The target is proteinase inhibitor I78 from leotiomyceta.

Target sequence: MGDKPEWINKLMGKTISDTTNETCFAKKDLPPSHRILKPGYAQTEDYKPERLNVYVNDDGTVHDVNFG

Starting antibody Fv, with the heavy chain (HC) and light chain (LC) each numbered sequentially: VH: EVQLVESGGGLVQPGGSLRLSCATSGFTFSGYWMSWVRQAPGKGLVWIGEVVPDGSVTNYTPSLKDQFTISRDNAKNTLYLQMNSLRAEDTAVYYCTRKRNPAMDSPEEEGEYWGQGTLVTVSS VL: DIQMTQSPSSLSASVGDRVTITCRASQDIVILLNWYQQKPGKAPKLLIYYAKELQSGVPSRFSGSGSGTDFTFTISSLQPEDIATYYCQQTLSYPYTFGQGTKLEIK

Predicted structure:
């Protein structure tokens, strides 16, 4: 289980990129277990409590996060 | 198109057991977290618990954990609530809900839906 | 358990009025708050998630704001069809508790 409030604060409204700043978050700094999900993409239906799901818009901005 | 239909409610004596079903249609059931919420007549909403899409984990309101069991059958597109050792305070309308799925790009697929509920009355 | 306290418990307002309902969490819930509308005899309907995000199909007269412990739900111009009980719900940690509800009536 991860800490959803922590990751909301870190990621919401930002873009996943190579560096971390006020508008971006570096992909390498995501937890080892993660996936980045675009609208309409097929995703596995398995549940992994430690996996961070990062939901991005078509323009690449993070609009939601959860674990599972 | 999205439908959630609860059934199995009715009159039951204190100490009795009851299994509620929530039959679903119009969406890919196995892709969604599902939950149960109840509402005693004239009272507010009480979250009971939830189950993850593959059924492997359930989470509950702690005071209800020993009394209620949530399960799902993805082959039958059906969510269940097993209720045991029922008491008068368990009298309520029981709702099943489909939680939001942020990975979906249509409003119908992304949104949260509730059934119309099934009434359980616990009375001697 | 995180307690959610709504205020007021009930109110009456006229068509066209601005209506404000508040919800206070017993601890910091960041923005993890939903608002629901329940019309008489019906199941609840999600209006707002993450404190301010409107669910698709929800009229723009509904809005939400706040973070931390203090949250506000607003109807900018009350319509007759807005007669309902409104509930907030925190979604930070189990159990995902609801406020006690605010019953809204039209004068």

The structures and binding effects described here are computed rather than measured, and are best read as plausible guesses.

## Variant 1

The replacements are HC G31R, M104Q and D105M. In CDR-H1, G31 grazes target E45. In CDR-H3, M104 has no steady partner and D105 rests against target P39 and G40.

Predicted binding is essentially unchanged, and the starting design remains the parent sequence. HC R31 forms a salt bridge with target E45, HC Q104 stays unengaged, and HC M105 keeps the aspartate's contacts. An added charge pair need not bring a net gain.

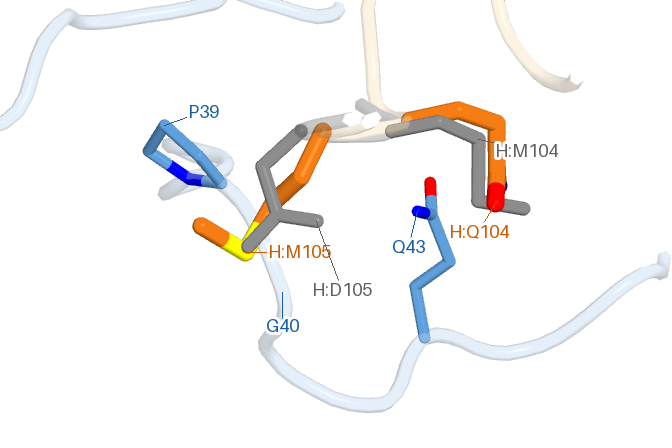
HC D105M and M104Q near target P39, G40 and Q43, with old side chains gray, new ones orange and target residues blue. Throughout, dashed lines are the polar contacts of just the one model drawn; the description keeps to bonds found in a majority of the models.

## Variant 2

HC V52L and P53S in CDR-H2 accompany LC Y50R in CDR-L2. HC V52 touches target Y47, and HC P53 brushes target E45. LC Y50 lies against target M12 and D64, hydrogen bonding to the latter.

Predicted binding is much weaker, and no reliable binding mode emerges. Arginine could in principle pair with target D64, but may be a poor substitute for tyrosine's flat ring.

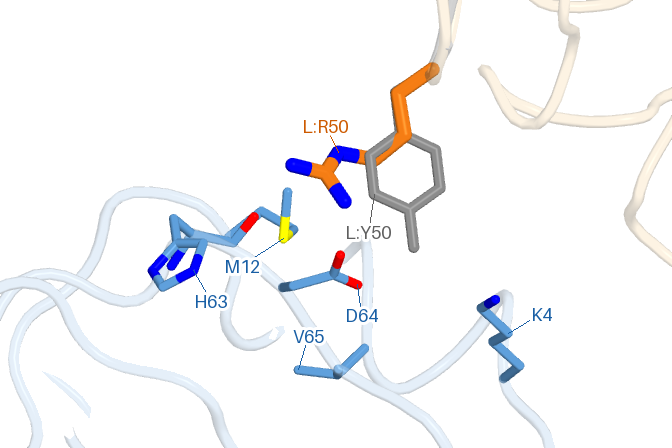
LC Y50R near target M12, H63 and D64, with the variant overlaid on the parent's pose.

## Variant 3

This variant combines HC V57N with LC L32F and Y50L. HC V57 contacts target Y47, LC L32 meets target I8 on a helix, and LC Y50 spans target M12 and D64.

The set is expected to hurt greatly, leaving the antibody's placement uncertain. Leucine cannot supply the hydrogen bond of LC Y50, although the other replacements may also contribute.

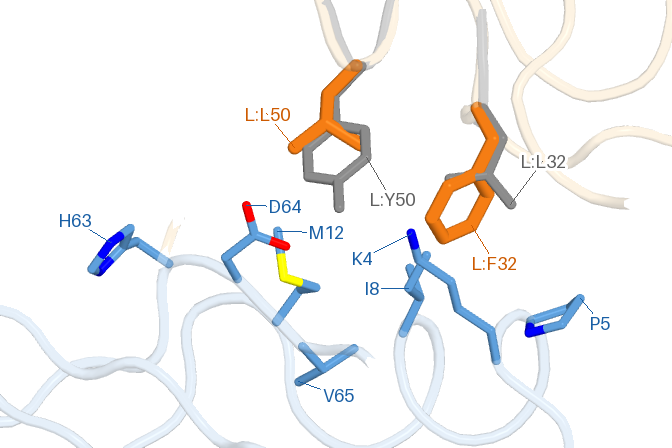
LC Y50L and L32F near target I8, M12 and D64, with the variant overlaid on the parent's pose.

## Variant 4

Next come HC G31Y, D54Q and P102S. G31 lies at the edge of target E45, D54 hydrogen bonds to the backbone of target Y47, and P102 sits against target Y55 and D64.

The combination is computed to be unfavorable, with no dependable complex. Removing proline may loosen CDR-H3, and the longer glutamine may misplace a hydrogen bond.

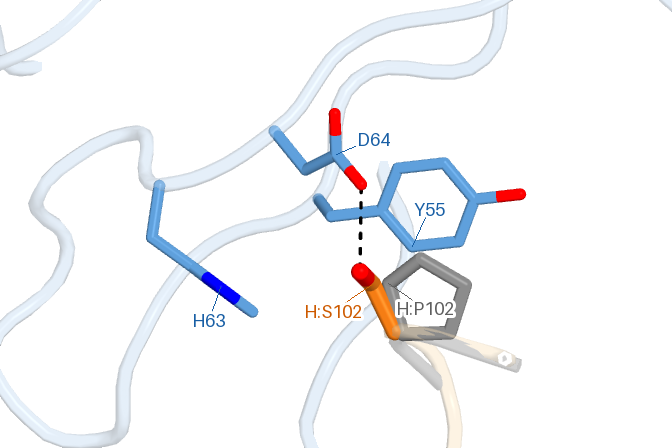
HC P102S beside target Y55, H63 and D64.

## Variant 5

HC T28K is paired with HC A103F. T28 only skims target E45. A103 nestles against target Y55 and shares a backbone hydrogen bond with target G40.

The pair is predicted to impair binding severely, and the pose is unresolved. A phenyl ring may be too large where alanine brings the backbones so close.

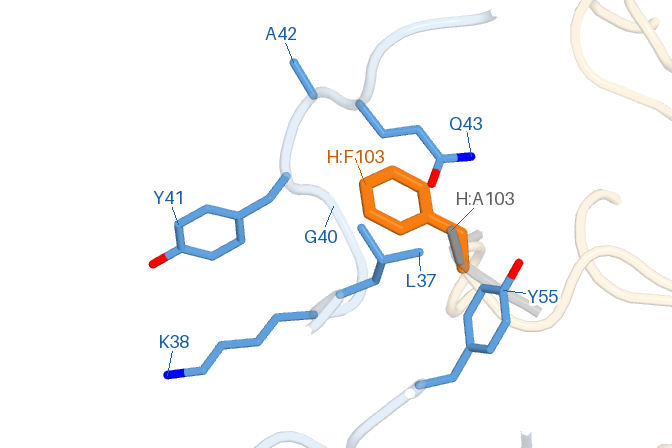
HC A103F among target L37, G40, Q43 and Y55.

## Variant 6

HC S30T and R100G alter polar contacts: S30 hydrogen bonds to target E45, and R100 forms a salt bridge with target D64.

Together they are predicted to be very damaging, and the complex cannot be modelled with confidence. Threonine keeps a hydroxyl, whereas glycine removes a charge and adds flexibility to CDR-H3. Their separate effects are unknown.

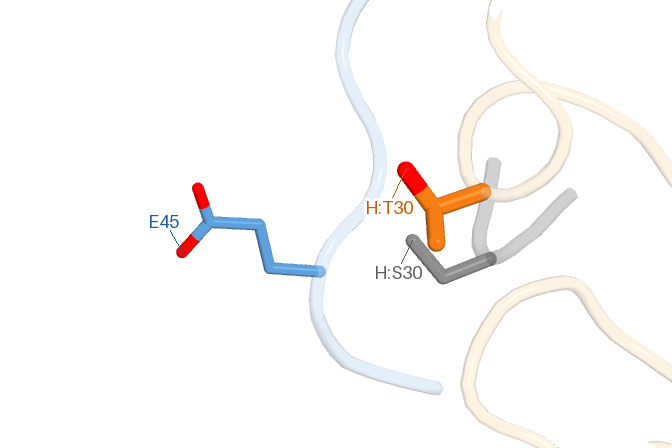
HC S30T next to target E45.

## Variant 7

Here HC S30K replaces the serine bonded to target E45, and HC A103T replaces the alanine beside target G40 and Y55.

Predicted binding is weaker, without a trustworthy pose. Although lysine could complement the target's glutamate, branched threonine may fit poorly in the alanine's space.

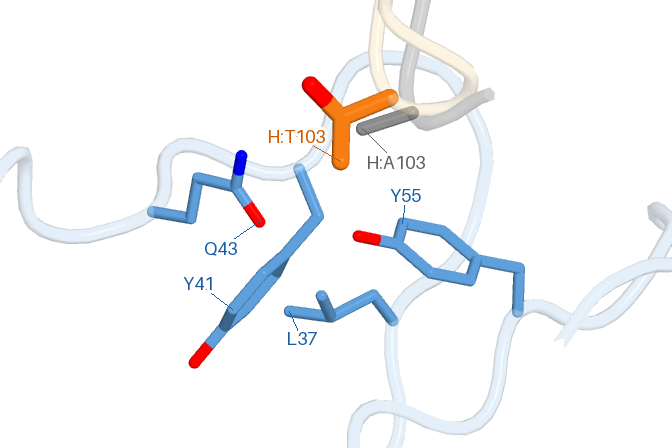
HC A103T near target L37, Y41, Q43 and Y55.

## Variant 8

HC V57A and D105E join LC I31V. The original residues contact target Y47, target P39 and G40, and target I8, respectively.

These conservative replacements are computed to be highly unfavorable, and no clear docking arrangement results. Trimming hydrophobic side chains may cost packing, but the contacts do not explain so large an effect.

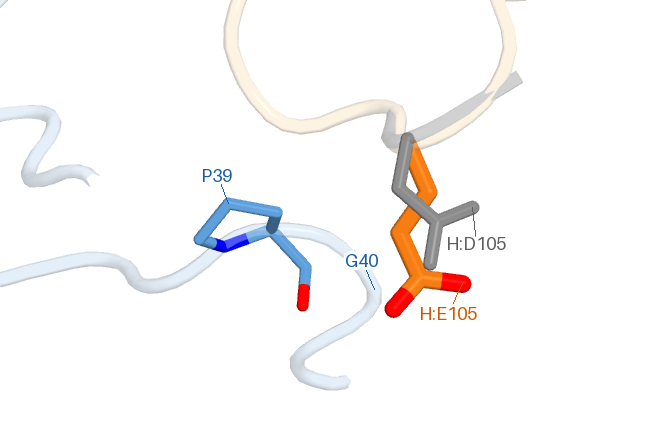
HC D105E beside target P39 and G40.

## Variant 9

The variant carries HC N101T with LC L32P and Y50T. HC N101 lightly touches target Q43, LC L32 leans on target I8, and LC Y50 engages target M12 and D64.

Binding is predicted to be far weaker, with the orientation in doubt. Proline may distort CDR-L1, and threonine's hydroxyl probably cannot reach as far as tyrosine's.

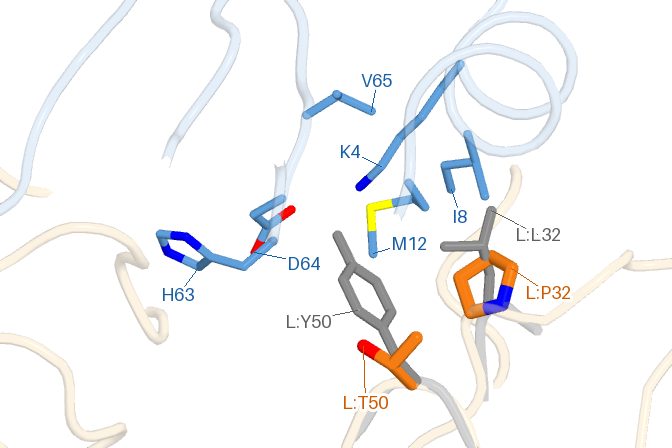
LC Y50T and L32P near target I8, M12 and D64, with the variant overlaid on the parent's pose.

## Variant 10

HC T28E, W33F and P102S are made together. T28 is marginally in contact with target E45, W33 lies against target Y47, and P102 meets target Y55 and D64.

The trio is expected to hurt substantially and yields no credible pose. Repulsion from target E45, a smaller aromatic surface and a looser CDR-H3 are all possible causes.

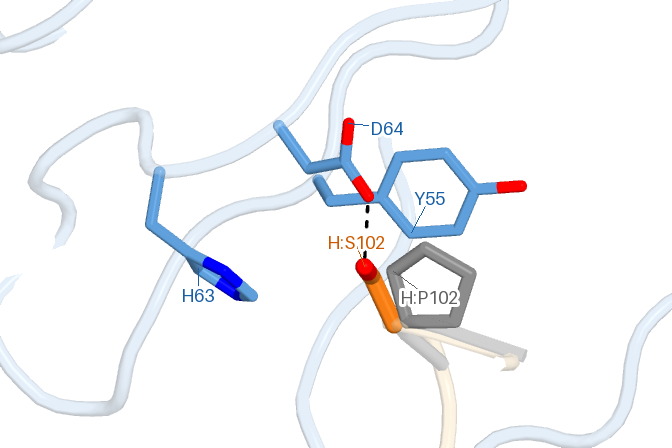
HC P102S with target Y55, H63 and D64.

## Variant 11

HC T28N, V57F and A103Y change residues that respectively graze target E45, touch target Y47, and adjoin target G40 and Y55.

The variant is predicted to impair binding sharply, and its position on the target is uncertain. As with phenylalanine, a ring at HC 103 may crowd the site.

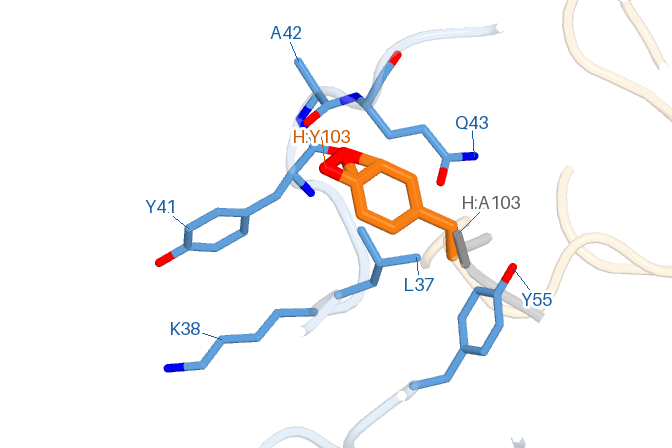
HC A103Y among target L37, A42, Q43 and Y55.

## Variant 12

HC T28H and D105M are combined with LC V30W. HC T28 brushes target E45, HC D105 contacts target P39 and G40, and LC V30, in CDR-L1, touches target P5.

Predicted binding is much stronger, and this variant becomes the parent sequence. The pose shifts, with LC W30 covering target I8, N9 and M12. HC H28 remains peripheral, and HC M105 touches target G40.

HC P53 and D54 now lie against target Y47 while HC V57 leaves it, and LC Y50 reaches target H63. The HC S30 hydrogen bond and HC R100 salt bridge disappear, so neither is indispensable. The large ring on a mostly hydrophobic patch is a plausible source of the gain, though it is not tested alone.

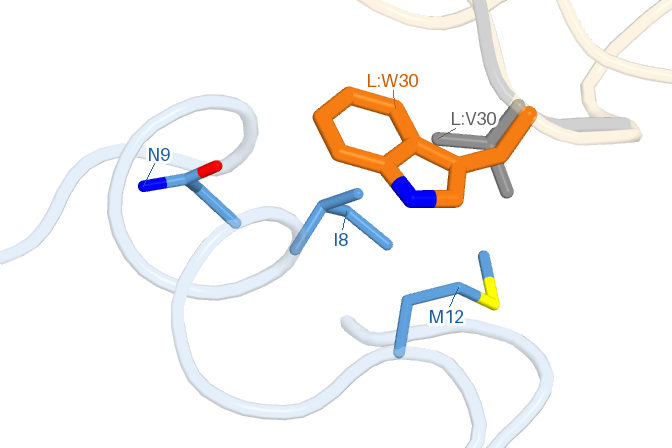
LC V30W against target I8, N9 and M12, with the earlier binder overlaid on the variant's pose.

## Variant 13

HC G31R and K99P accompany LC W30F. Neither HC residue has a steady target contact in the parent sequence, while LC W30 covers target I8, N9 and M12.

The set is predicted to be advantageous, and all three replacements are carried forward. LC F30 keeps the same partners, suggesting that a single ring suffices. HC R31 just reaches target E45, and HC W33 loses contact with target Y47. HC P99 makes no steady contact but might stiffen CDR-H3. The contacts alone do not explain the gain.

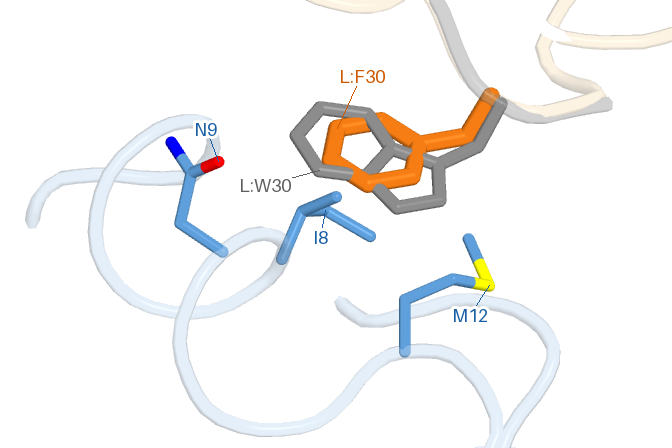
LC W30F against target I8, N9 and M12.

## Variant 14

HC A103M replaces the alanine against target Y55, and LC L32K replaces the leucine against target I8 and M12.

The pair is computed to be strongly unfavorable, so the parent sequence stays. HC M103 contacts target G68 instead, and LC K32 forms a salt bridge with target D64. LC I31 gains target H63 and LC Y96 hydrogen bonds to target K4, but HC V52 loses target Y47 and LC F30 loses target I8 and N9. The new polar contacts apparently cannot repay the lost packing.

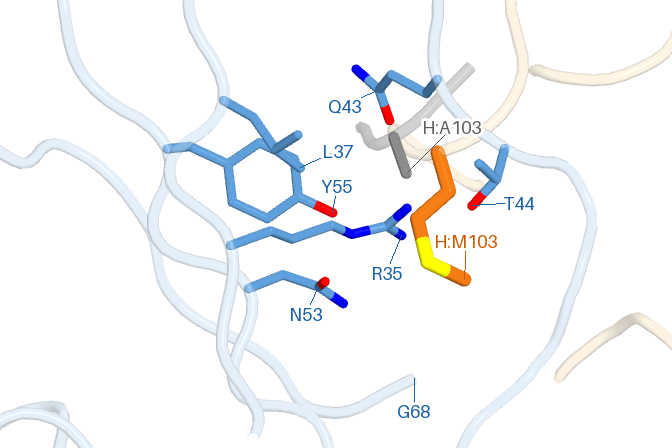
HC A103M near target L37, Y55 and G68.

## Variant 15

HC A103V and M105I are tested with LC Y50N. HC A103 touches target Y55, and HC M105 lies along target G40, Y41 and A42. LC Y50 contacts target H63 and hydrogen bonds to target D64.

These replacements are predicted to be very damaging and are not retained. HC V103 still meets target Y55, but HC I105 keeps only target A42. LC N50 scarcely reaches its partners and lacks the hydrogen bond. Shorter reach at HC 105 and LC 50 may account for the loss.

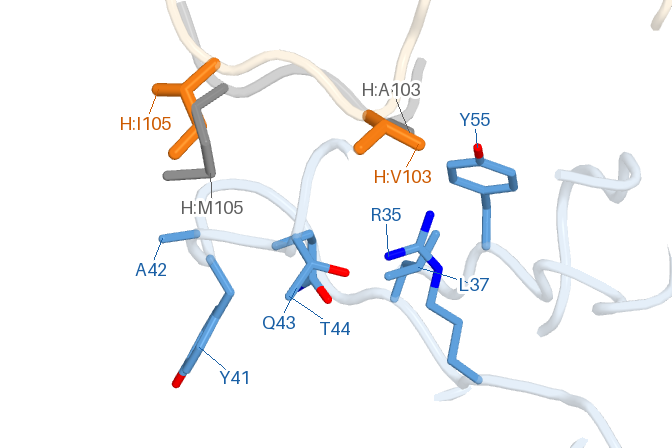
HC A103V and M105I near target Y41, A42 and Y55.

## Variant 16

HC E109R changes a CDR-H3 residue with no steady partner, while LC F30Y adds a hydroxyl to the ring against target I8, N9 and M12.

The pair is predicted to improve binding, giving a new parent sequence. HC R109 forms a salt bridge with target E45. LC Y30 keeps the packing against target I8 and M12 and hydrogen bonds to target N9. HC M105 trades target Y41 for E45. Either replacement may help, since each adds a complementary polar contact while largely preserving the packing.

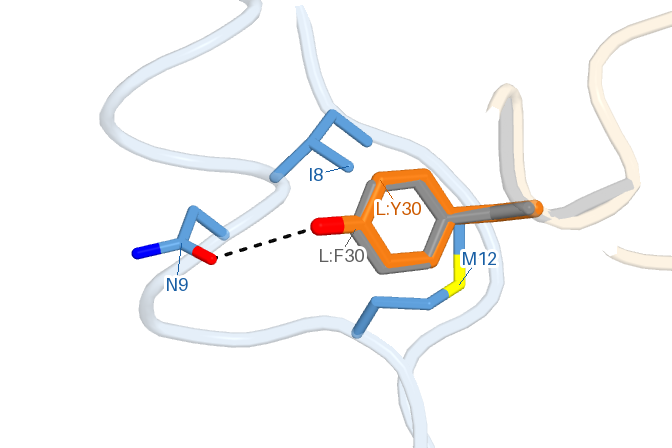
LC F30Y beside target I8, N9 and M12.

## Variant 17

HC P102L and A103S change neighbors that both rest on target Y55. LC S93D changes a CDR-L3 residue against target P5.

Predicted binding is far weaker, and the parent sequence is kept. HC L102 contacts target Y55 and D64, and LC D93 still meets target P5. However, HC S103 only skims target R35, Q43 and Y55, and HC M105 loses a backbone hydrogen bond to target E45. The loop may depend on proline's rigidity and alanine's small, nonpolar side chain.

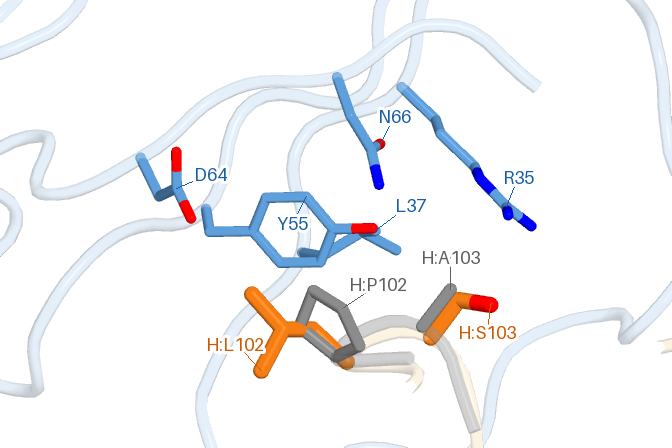
HC A103S and P102L near target R35, Y55 and D64.

## What the predictions favor

Variant 16 is the best design overall, with a confidently modelled interface and much stronger predicted binding than the start. It carries HC T28H, G31R, K99P, D105M and E109R, plus LC V30Y.

Final sequence: VH: EVQLVESGGGLVQPGGSLRLSCATSGFHFSRYWMSWVRQAPGKGLVWIGEVVPDGSVTNYTPSLKDQFTISRDNAKNTLYLQMNSLRAEDTAVYYCTRPRNPAMMSPEREGEYWGQGTLVTVSS VL: DIQMTQSPSSLSASVGDRVTITCRASQDIYILLNWYQQKPGKAPKLLIYYAKELQSGVPSRFSGSGSGTDFTFTISSLQPEDIATYYCQQTLSYPYTFGQGTKLEIK

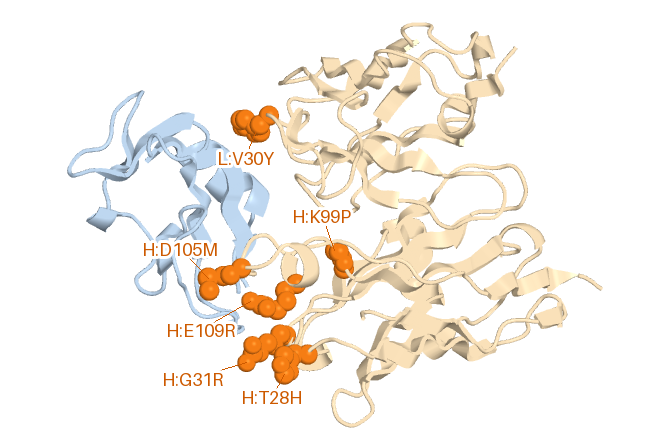
The final complex, with the target pale blue, the binder pale orange and side chains that differ from the start as orange spheres.

Around the target's helix, the predictions favor an aromatic residue at LC 30 to cover target I8 and M12, with tyrosine also bonding to target N9. LC L32 and L92 extend this hydrophobic contact. On the target's strands, they favor LC Y50 against H63 and D64, and compact HC P102 and A103 against Y55.

In the target's loops, Y47 is met by HC W33, V52, P53 and D54. Target E45 pairs with the arginines at HC 31 and 109, while flexible HC M105 lies along target A42, Q43 and E45.

The predictions argue against enlarging HC A103, removing the proline at HC 102, or replacing LC L32 or Y50. Every variant doing so fares worse, although each carries other replacements too. Added salt bridges appear useful only when the surrounding hydrophobic packing is preserved.